Shaping a minibinder against a Flavobacteriales TIR domain-containing protein

How does a small protein grip a surface where greasy side chains lie among charged ones? The target, a TIR domain-containing protein from Flavobacteriales, presents a mostly helical site that mixes methionine, valine and leucine with arginine and acidic residues. All structures and outcomes here are computed predictions, and none has been measured in the laboratory.

Target sequence: MTPFNSTPLIYIAYANASEAQSLMERIQDFSEPRLIDASDLSNSNFMQSIAQHQTCLLVVDEACAALKSLKSFGKEAAERHEFFRCLVIGDSNIEQWPQGTIQMNTHTLSTTIIDRLRNESNVLRMMSSRVRHVRRLQNR

Starting binder, 85 residues: MRKLTLEEALEVLEVLYIFYKIVPAWYDSKEKLKKYLKEFKEAASKLSPDQKRHVYDFAAEFADLFSPDKGKSSYVREEILPVVQ

Co-folded model of the target and the binder:
Amino acid sequence: MTPFNSTPLIYIAYANASEAQSLMERIQDFSEPRLIDASDLSNSNFMQSIAQHQTCLLVVDEACAALKSLKSFGKEAAERHEFFRCLVIGDSNIEQWPQGTIQMNTHTLSTTIIDRLRNESNVLRMMSSRVRHVRRLQNR
Amino acid sequence: MRKLTLEEALEVLEVLYIFYKIVPAWYDSKEKLKKYLKEFKEAASKLSPDQKRHVYDFAAEFADLFSPDKGKSSYVREEILPVVQ
Repeated sequence: MTPFNSTPLIYIAYANASEAQSLMERIQDFSEPRLIDASDLSNSNFMQSIAQHQTCLLVVDEACAALKSLKSFGKEAAERHEFFRCLVIGDSNIEQWPQGTIQMNTHTLSTTIIDRLRNESNVLRMMSSRVRHVRRLQNR
Repeated sequence: MRKLTLEEALEVLEVLYIFYKIVPAWYDSKEKLKKYLKEFKEAASKLSPDQKRHVYDFAAEFADLFSPDKGKSSYVREEILPVVQ
């Protein structure tokens, strides 16, 4: 039995390190934020961590959204975790990302991005908690 | 609060999964949004009043969480909640 961490896991894939660190600090109060390196996506710990969290998000800046490796990572994560969602900044083709991916304008204020991450984390938690409750009743 | 039987809760959950697809579909395509809204209406029509109340409460809380995104919040309040009143 794999233990679940109820704190939302939020991977941050930003090209600008200063912006990534600022976002990380500002979402710590509701999530477990982690920086993700697009050059090291084969690291099995990323997928293992996703499996251990009740809900997971990946937020991607415009520069990183162009990377095929990150799109593939997002699709694989979405296939393996039913309460995983991507938030992509910029004009990338949304069809290259998992169903349900959120796309935001390049000029979206950081406060709006943070509010969206908080709201989406709560949404995923609400749905995942409801699903887990029903599945427990099924196993009785 | 009204408690549902297991079977009633499973039926509510299936409708909530359709709703869960509607919200992100806003940014995906109008065709998908229309398809999922139709599926939601058809599935919700089979629910009892007690089951509809559970869907309503979930969706209303969802709309409140989307207050910064007025387009999604308005869509839920105007297109979703009336279906399950």

Each step mutates the baseline, meaning the best design so far.

1. What does L13F do in the binder's first helix? It underperforms the starting design in silico. Leu13 rests against target Val131 and Val134, whereas the phenylalanine variant cannot be placed reliably. A rigid ring may fit poorly against these valines, and leucine stays.

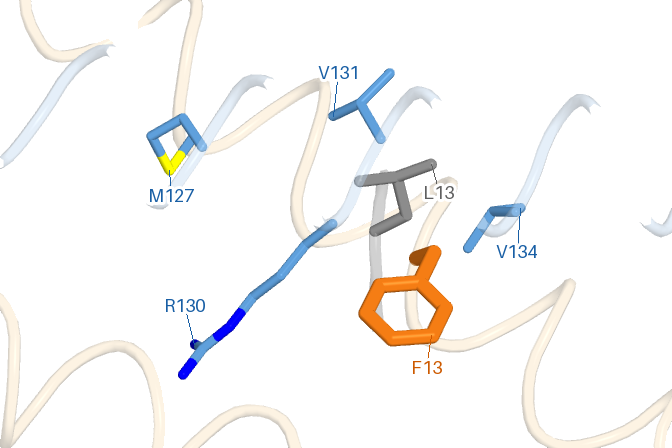
L13F beside target Met127, Arg130, Val131 and Val134, with the old side chain gray, the new one orange and the target's residues blue. Dashes in these pictures mark polar contacts in a single prediction; the discussion ignores those that don't recur across predictions.

2. How does L13H fare at the same position? It also underperforms. The leucine's contacts with the two target valines give way to an uncertain binding arrangement. Histidine is both flat and polar, which probably suits this aliphatic patch badly.

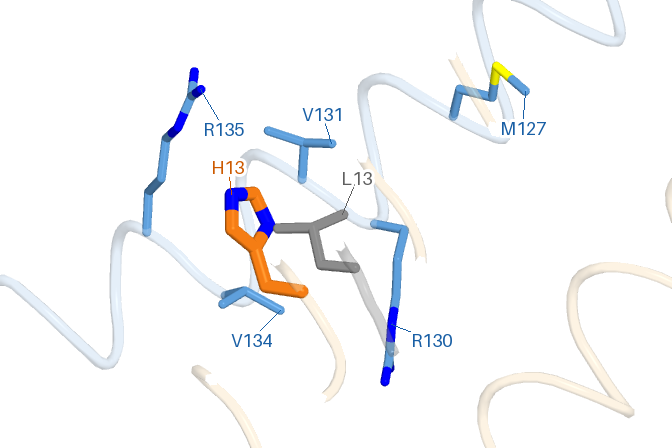
L13H with target Met127, Arg130, Val131, Val134 and Arg135.

3. What comes of L6M, near the start of that helix? It ties with the baseline and is not kept. Leu6 touches target Leu137 and Gln138, while methionine reaches only Gln138, and other contacts come and go. This end of the interface seems to tolerate a more flexible side chain.

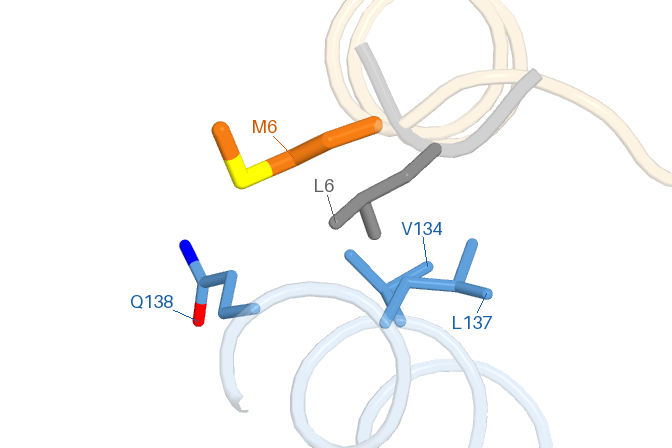
L6M near target Val134, Leu137 and Gln138.

4. And L10V, one turn along? Performance in silico is about the same, so Leu10 remains. Leucine lies against target Val134 and Gln138, but the shorter valine only grazes Val134. Close packing here appears to be dispensable.

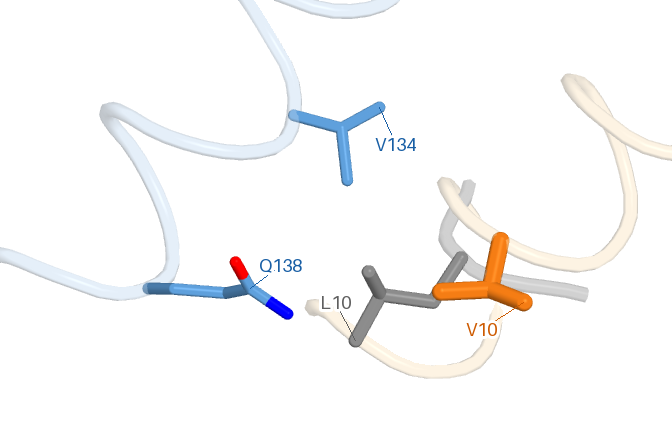
L10V beside target Val134 and Gln138.

5. What happens with L13D? The variant underperforms, and no dependable pose replaces the leucine's fit against target Val131 and Val134. Burying a carboxylate there would likely strip away its water without supplying a polar partner.

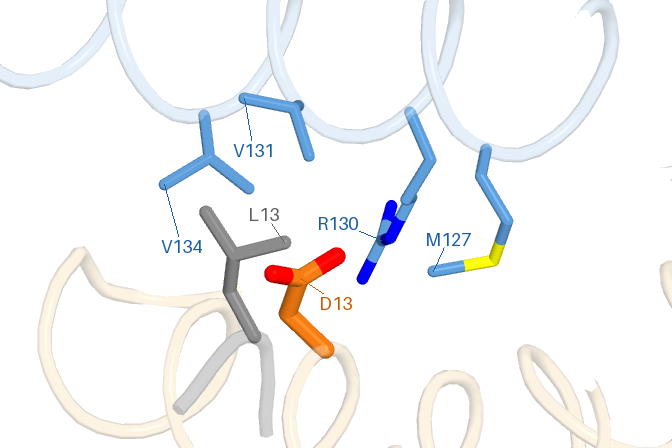
L13D with target Met127, Arg130, Val131 and Val134.

6. How does the third helix respond to F62Y? The result is level with the baseline, which keeps Phe62. Either ring sits against target Val123, suggesting that the added hydroxyl is accommodated but contributes little.

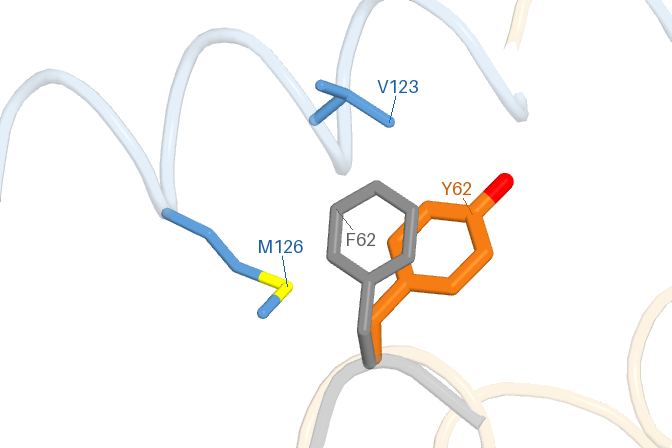
F62Y near target Val123 and Met126, with the old binder overlaid on the new pose.

7. What is the effect of A9E in the first helix? It outperforms the starting design by a wide margin in silico and becomes the baseline. Alanine scarcely reaches target Val134. Glutamate forms a salt bridge with target Arg130, hydrogen-bonds to His133 and lies against Leu137, while several contacts shift elsewhere. The longer side chain plausibly engages surface that alanine leaves unused, through packing as well as polar bonds.

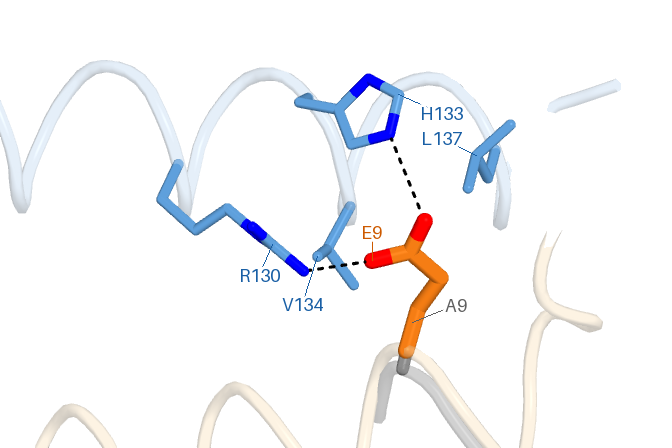
A9E among target Arg130, His133, Val134 and Leu137.

8. Where does L16F leave the design? It underperforms the new baseline. Both side chains contact target Met127 and Arg130, but binder Phe58 loses its contact with Met127. The larger ring may disturb the way the first and third helices share that methionine.

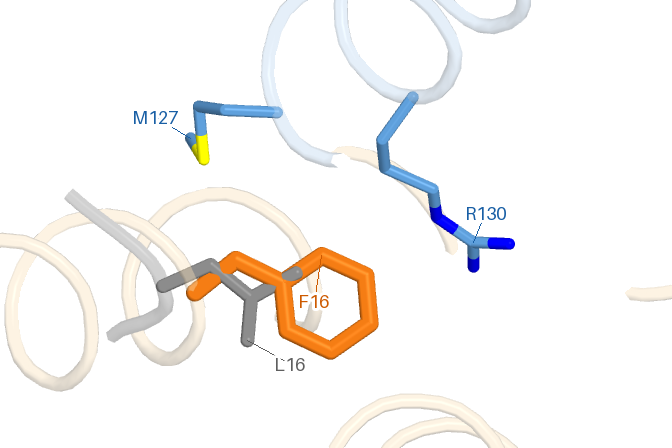
L16F against target Met127 and Arg130.

9. What follows from E9Q? The amide underperforms the acid, so Glu9 stays. The bonds to target Arg130 and His133 disappear, and glutamine merely brushes His133, Val134 and Leu137. Since charge pairing and firm packing are lost together, either could account for the decline.

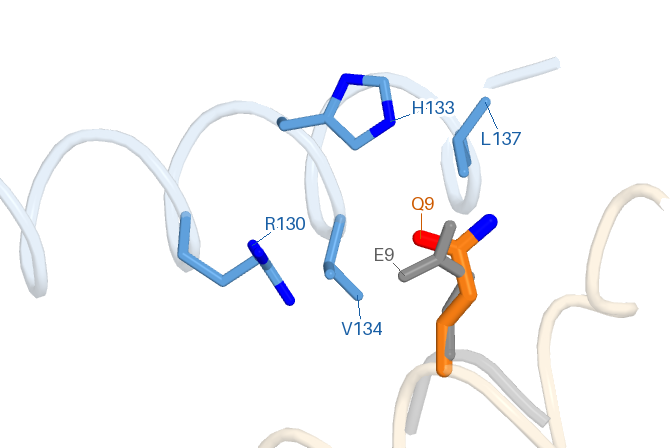
E9Q with target Arg130, His133, Val134 and Leu137.

10. How does K72L, in the fourth helix, compare? It outperforms the baseline in silico and is carried forward alongside A9E. Neither side chain holds a steady target contact in this comparison. Elsewhere, binder Tyr27 gains a hydrogen bond to target Asn119, and binder Asp28 a salt bridge with target Arg116. Lys72 lies near that arginine in the starting design, so removing its positive charge may help indirectly.

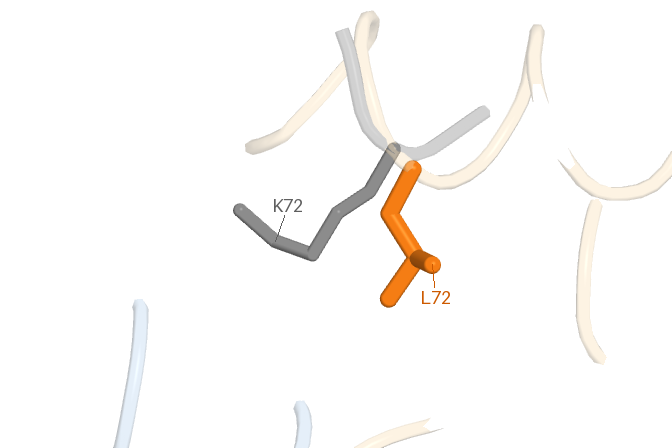
K72L, with no target residue close enough to be drawn.

11. What does Y17S do to the first helix's hold? The variant underperforms. Tyr17 hydrogen-bonds to target Glu82 and covers Met127 and Val131, while serine makes only glancing contact with Met127. Serine retains a hydroxyl, but it presumably lacks the reach and nonpolar surface that this position uses.

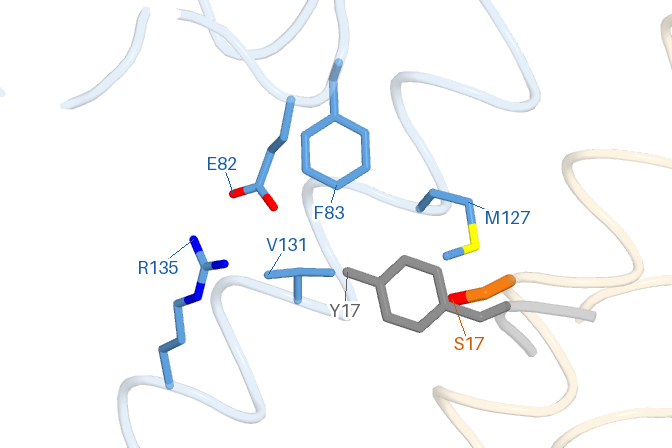
Y17S near target Glu82, Phe83, Met127, Val131 and Arg135.

12. How does F62E turn out? It underperforms severely in silico. Glutamate still lies against target Val123 and Met126, as the baseline's phenylalanine does, and new contacts even appear elsewhere. The contacts alone do not explain the drop; a likely cause is the cost of holding a charge against nonpolar side chains.

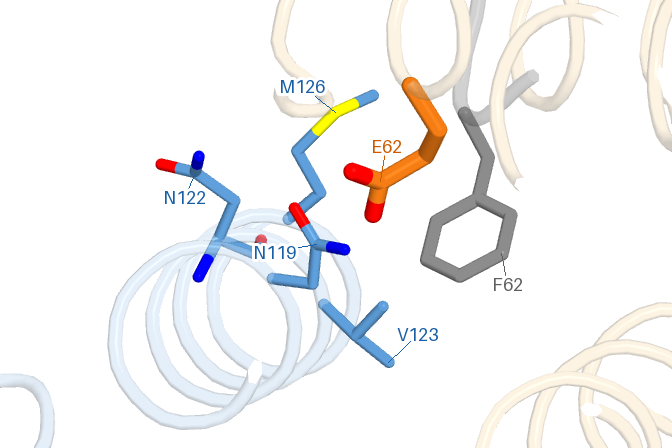
F62E with target Asn119, Asn122, Val123 and Met126.

13. What about L16D? This variant falls far below the baseline. Leu16 nestles against target Met127 and Arg130, but with aspartate the binder has no trustworthy placement. Although an arginine is close by, the position seems to need hydrocarbon packing, which a short acid cannot supply.

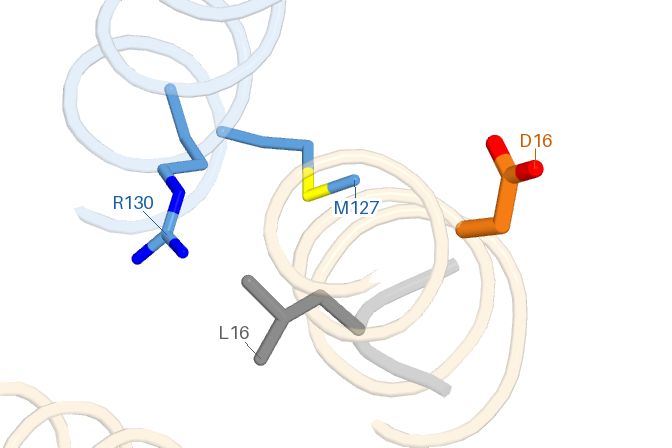
L16D beside target Met127 and Arg130, with the variant overlaid on the earlier design's pose.

14. What does removing a hydroxyl with Y20F change? The design underperforms, and Tyr20 stays in the first helix. Phenylalanine keeps the contacts with target Val123, Leu124 and Met127, but it loses Phe83 and touches Arg85 without the tyrosine's hydrogen bond. That bond probably helps secure the ring between the target's helix and strand.

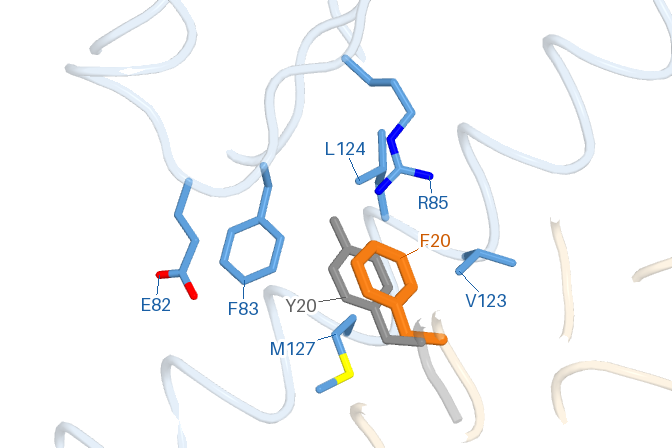
Y20F among target Phe83, Arg85, Val123, Leu124 and Met127.

15. How does F58M perform in the third helix? It underperforms by a large margin in silico. Phe58 spans target Met126 and Met127, whereas methionine meets only Met126, and binder Glu61 loses its own contact with Met126. A broad, rigid ring appears to cover the pair better than a flexible chain does.

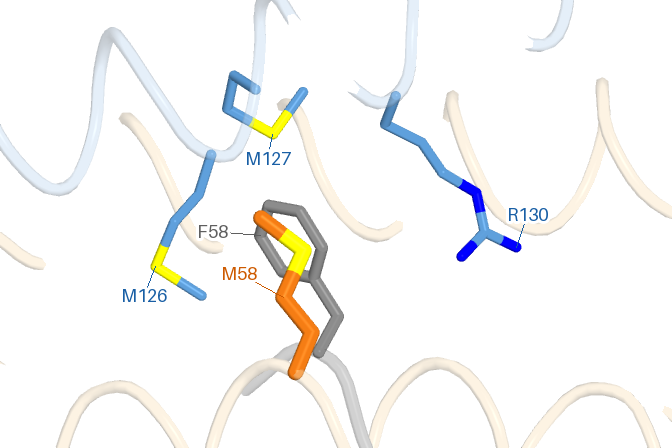
F58M beside target Met126, Met127 and Arg130.

16. What results from F66A, farther along that helix? It greatly outperforms the baseline in silico and joins A9E/K72L. Phe66 presses against target Asn119, which alanine hardly touches. Binder Leu13, Phe62 and Pro68 gain contacts with target Arg130, Asn119 and Arg118, respectively, although binder Tyr17 loses its hydrogen bond to target Glu82. Removing a bulky ring from this polar spot may let the surrounding residues settle more closely.

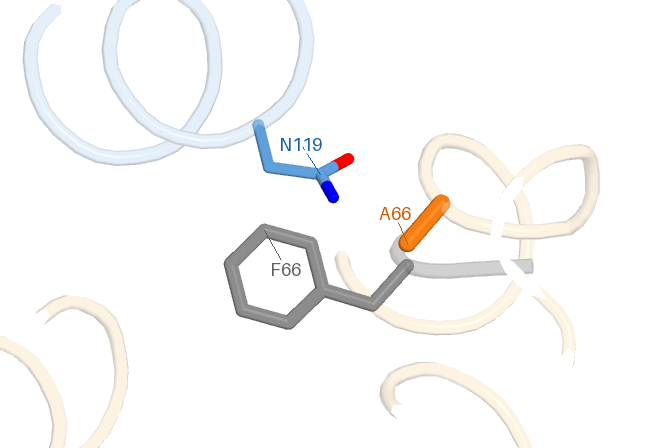
F66A next to target Asn119.

17. How does L13I compare on this baseline? The two perform about equally, and Leu13 is retained. Isoleucine preserves the contacts with target Arg130, Val131 and Val134 and adds Met127. Taken with the earlier substitutions, this suggests a preference for a medium-sized aliphatic residue, with either branching pattern.

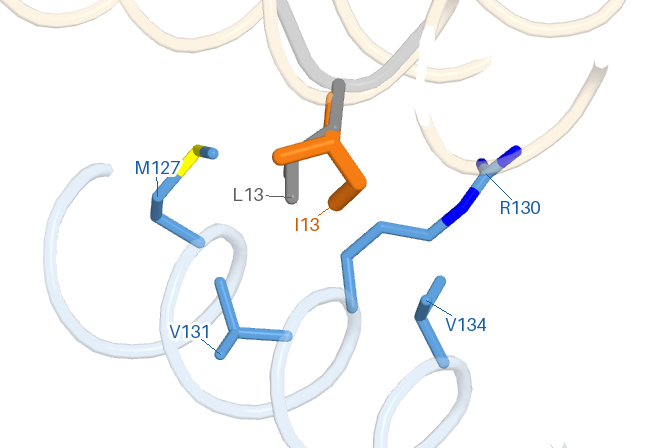
L13I with target Met127, Arg130, Val131 and Val134.

18. What is the outcome of E9Y? It matches the baseline in silico, so Glu9 stays. Tyrosine gives up the bonds to target Arg130 and His133 but still lies against Leu137, and binder Phe58 picks up a contact with Arg130. The salt bridge therefore looks replaceable in this background. What glutamate and tyrosine share, and alanine and glutamine lack, is firm contact with target Leu137.

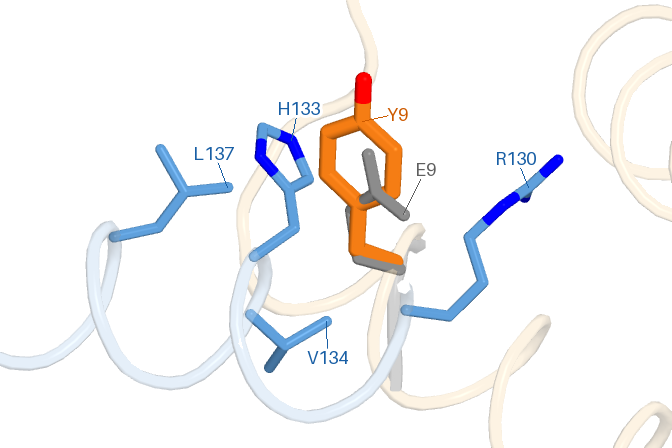
E9Y among target Arg130, His133, Val134 and Leu137.

19. What does D69E do in the loop after the third helix? It makes no clear difference and is not adopted. Asp69 hydrogen-bonds to target Asn119 but also touches the like-charged Asp115, while glutamate has no lasting target contact. Binder Tyr27 and Lys70 now meet target Asp115, and binder Pro68 leaves target Arg118. The gains and losses may simply cancel.

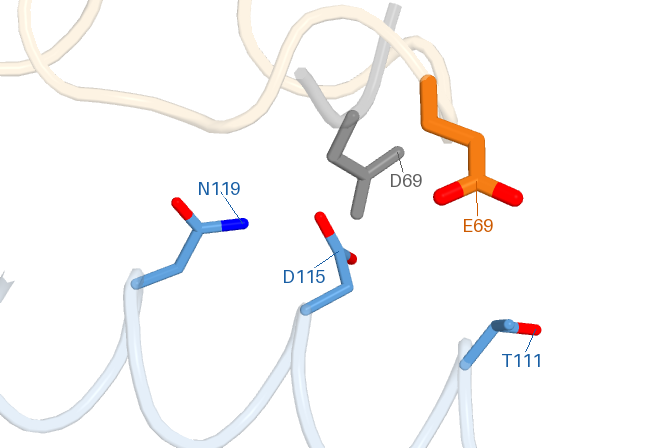
D69E near target Thr111, Asp115 and Asn119.

The best design overall is A9E/F66A/K72L, which far outperforms the start in silico and has a confidently predicted interface.

Final sequence: MRKLTLEEELEVLEVLYIFYKIVPAWYDSKEKLKKYLKEFKEAASKLSPDQKRHVYDFAAEFADLASPDKGLSSYVREEILPVVQ

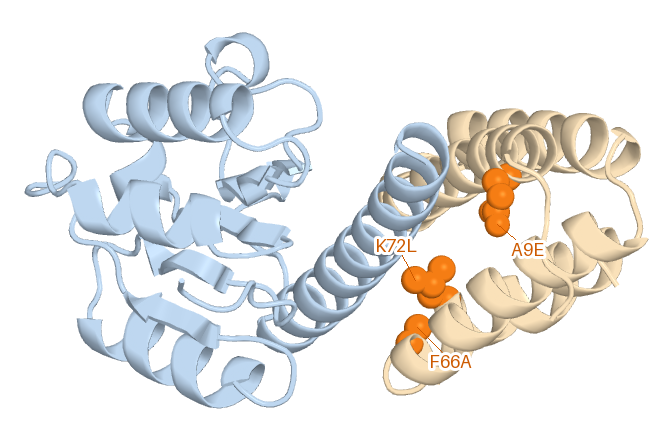
The whole final complex, with the target pale blue, the binder pale orange and the side chains of A9E/F66A/K72L as orange spheres.

What, then, does this target want from a binder? The predictions favor a nonpolar face, built from the first and third helices, over target Val123, Met126, Met127, Val131 and Val134. On the binder, that means leucine or isoleucine at 13, leucine at 16, phenylalanine at 58 and an aromatic ring at 62. Tyrosines suit 17 and 20, the first apparently for its packing and the second also for its hydrogen bond to target Arg85.

Around that core, the models prefer a residue at binder position 9 that lies firmly against target Leu137, as glutamate and tyrosine do, along with a small alanine at 66 and uncharged leucine over lysine at 72. Positions 6, 10 and 69 tolerate the conservative changes tried. The predictions argue against acids at 13, 16 and 62, rings at 13, 16 and 66, and giving up the rings at 17 and 58.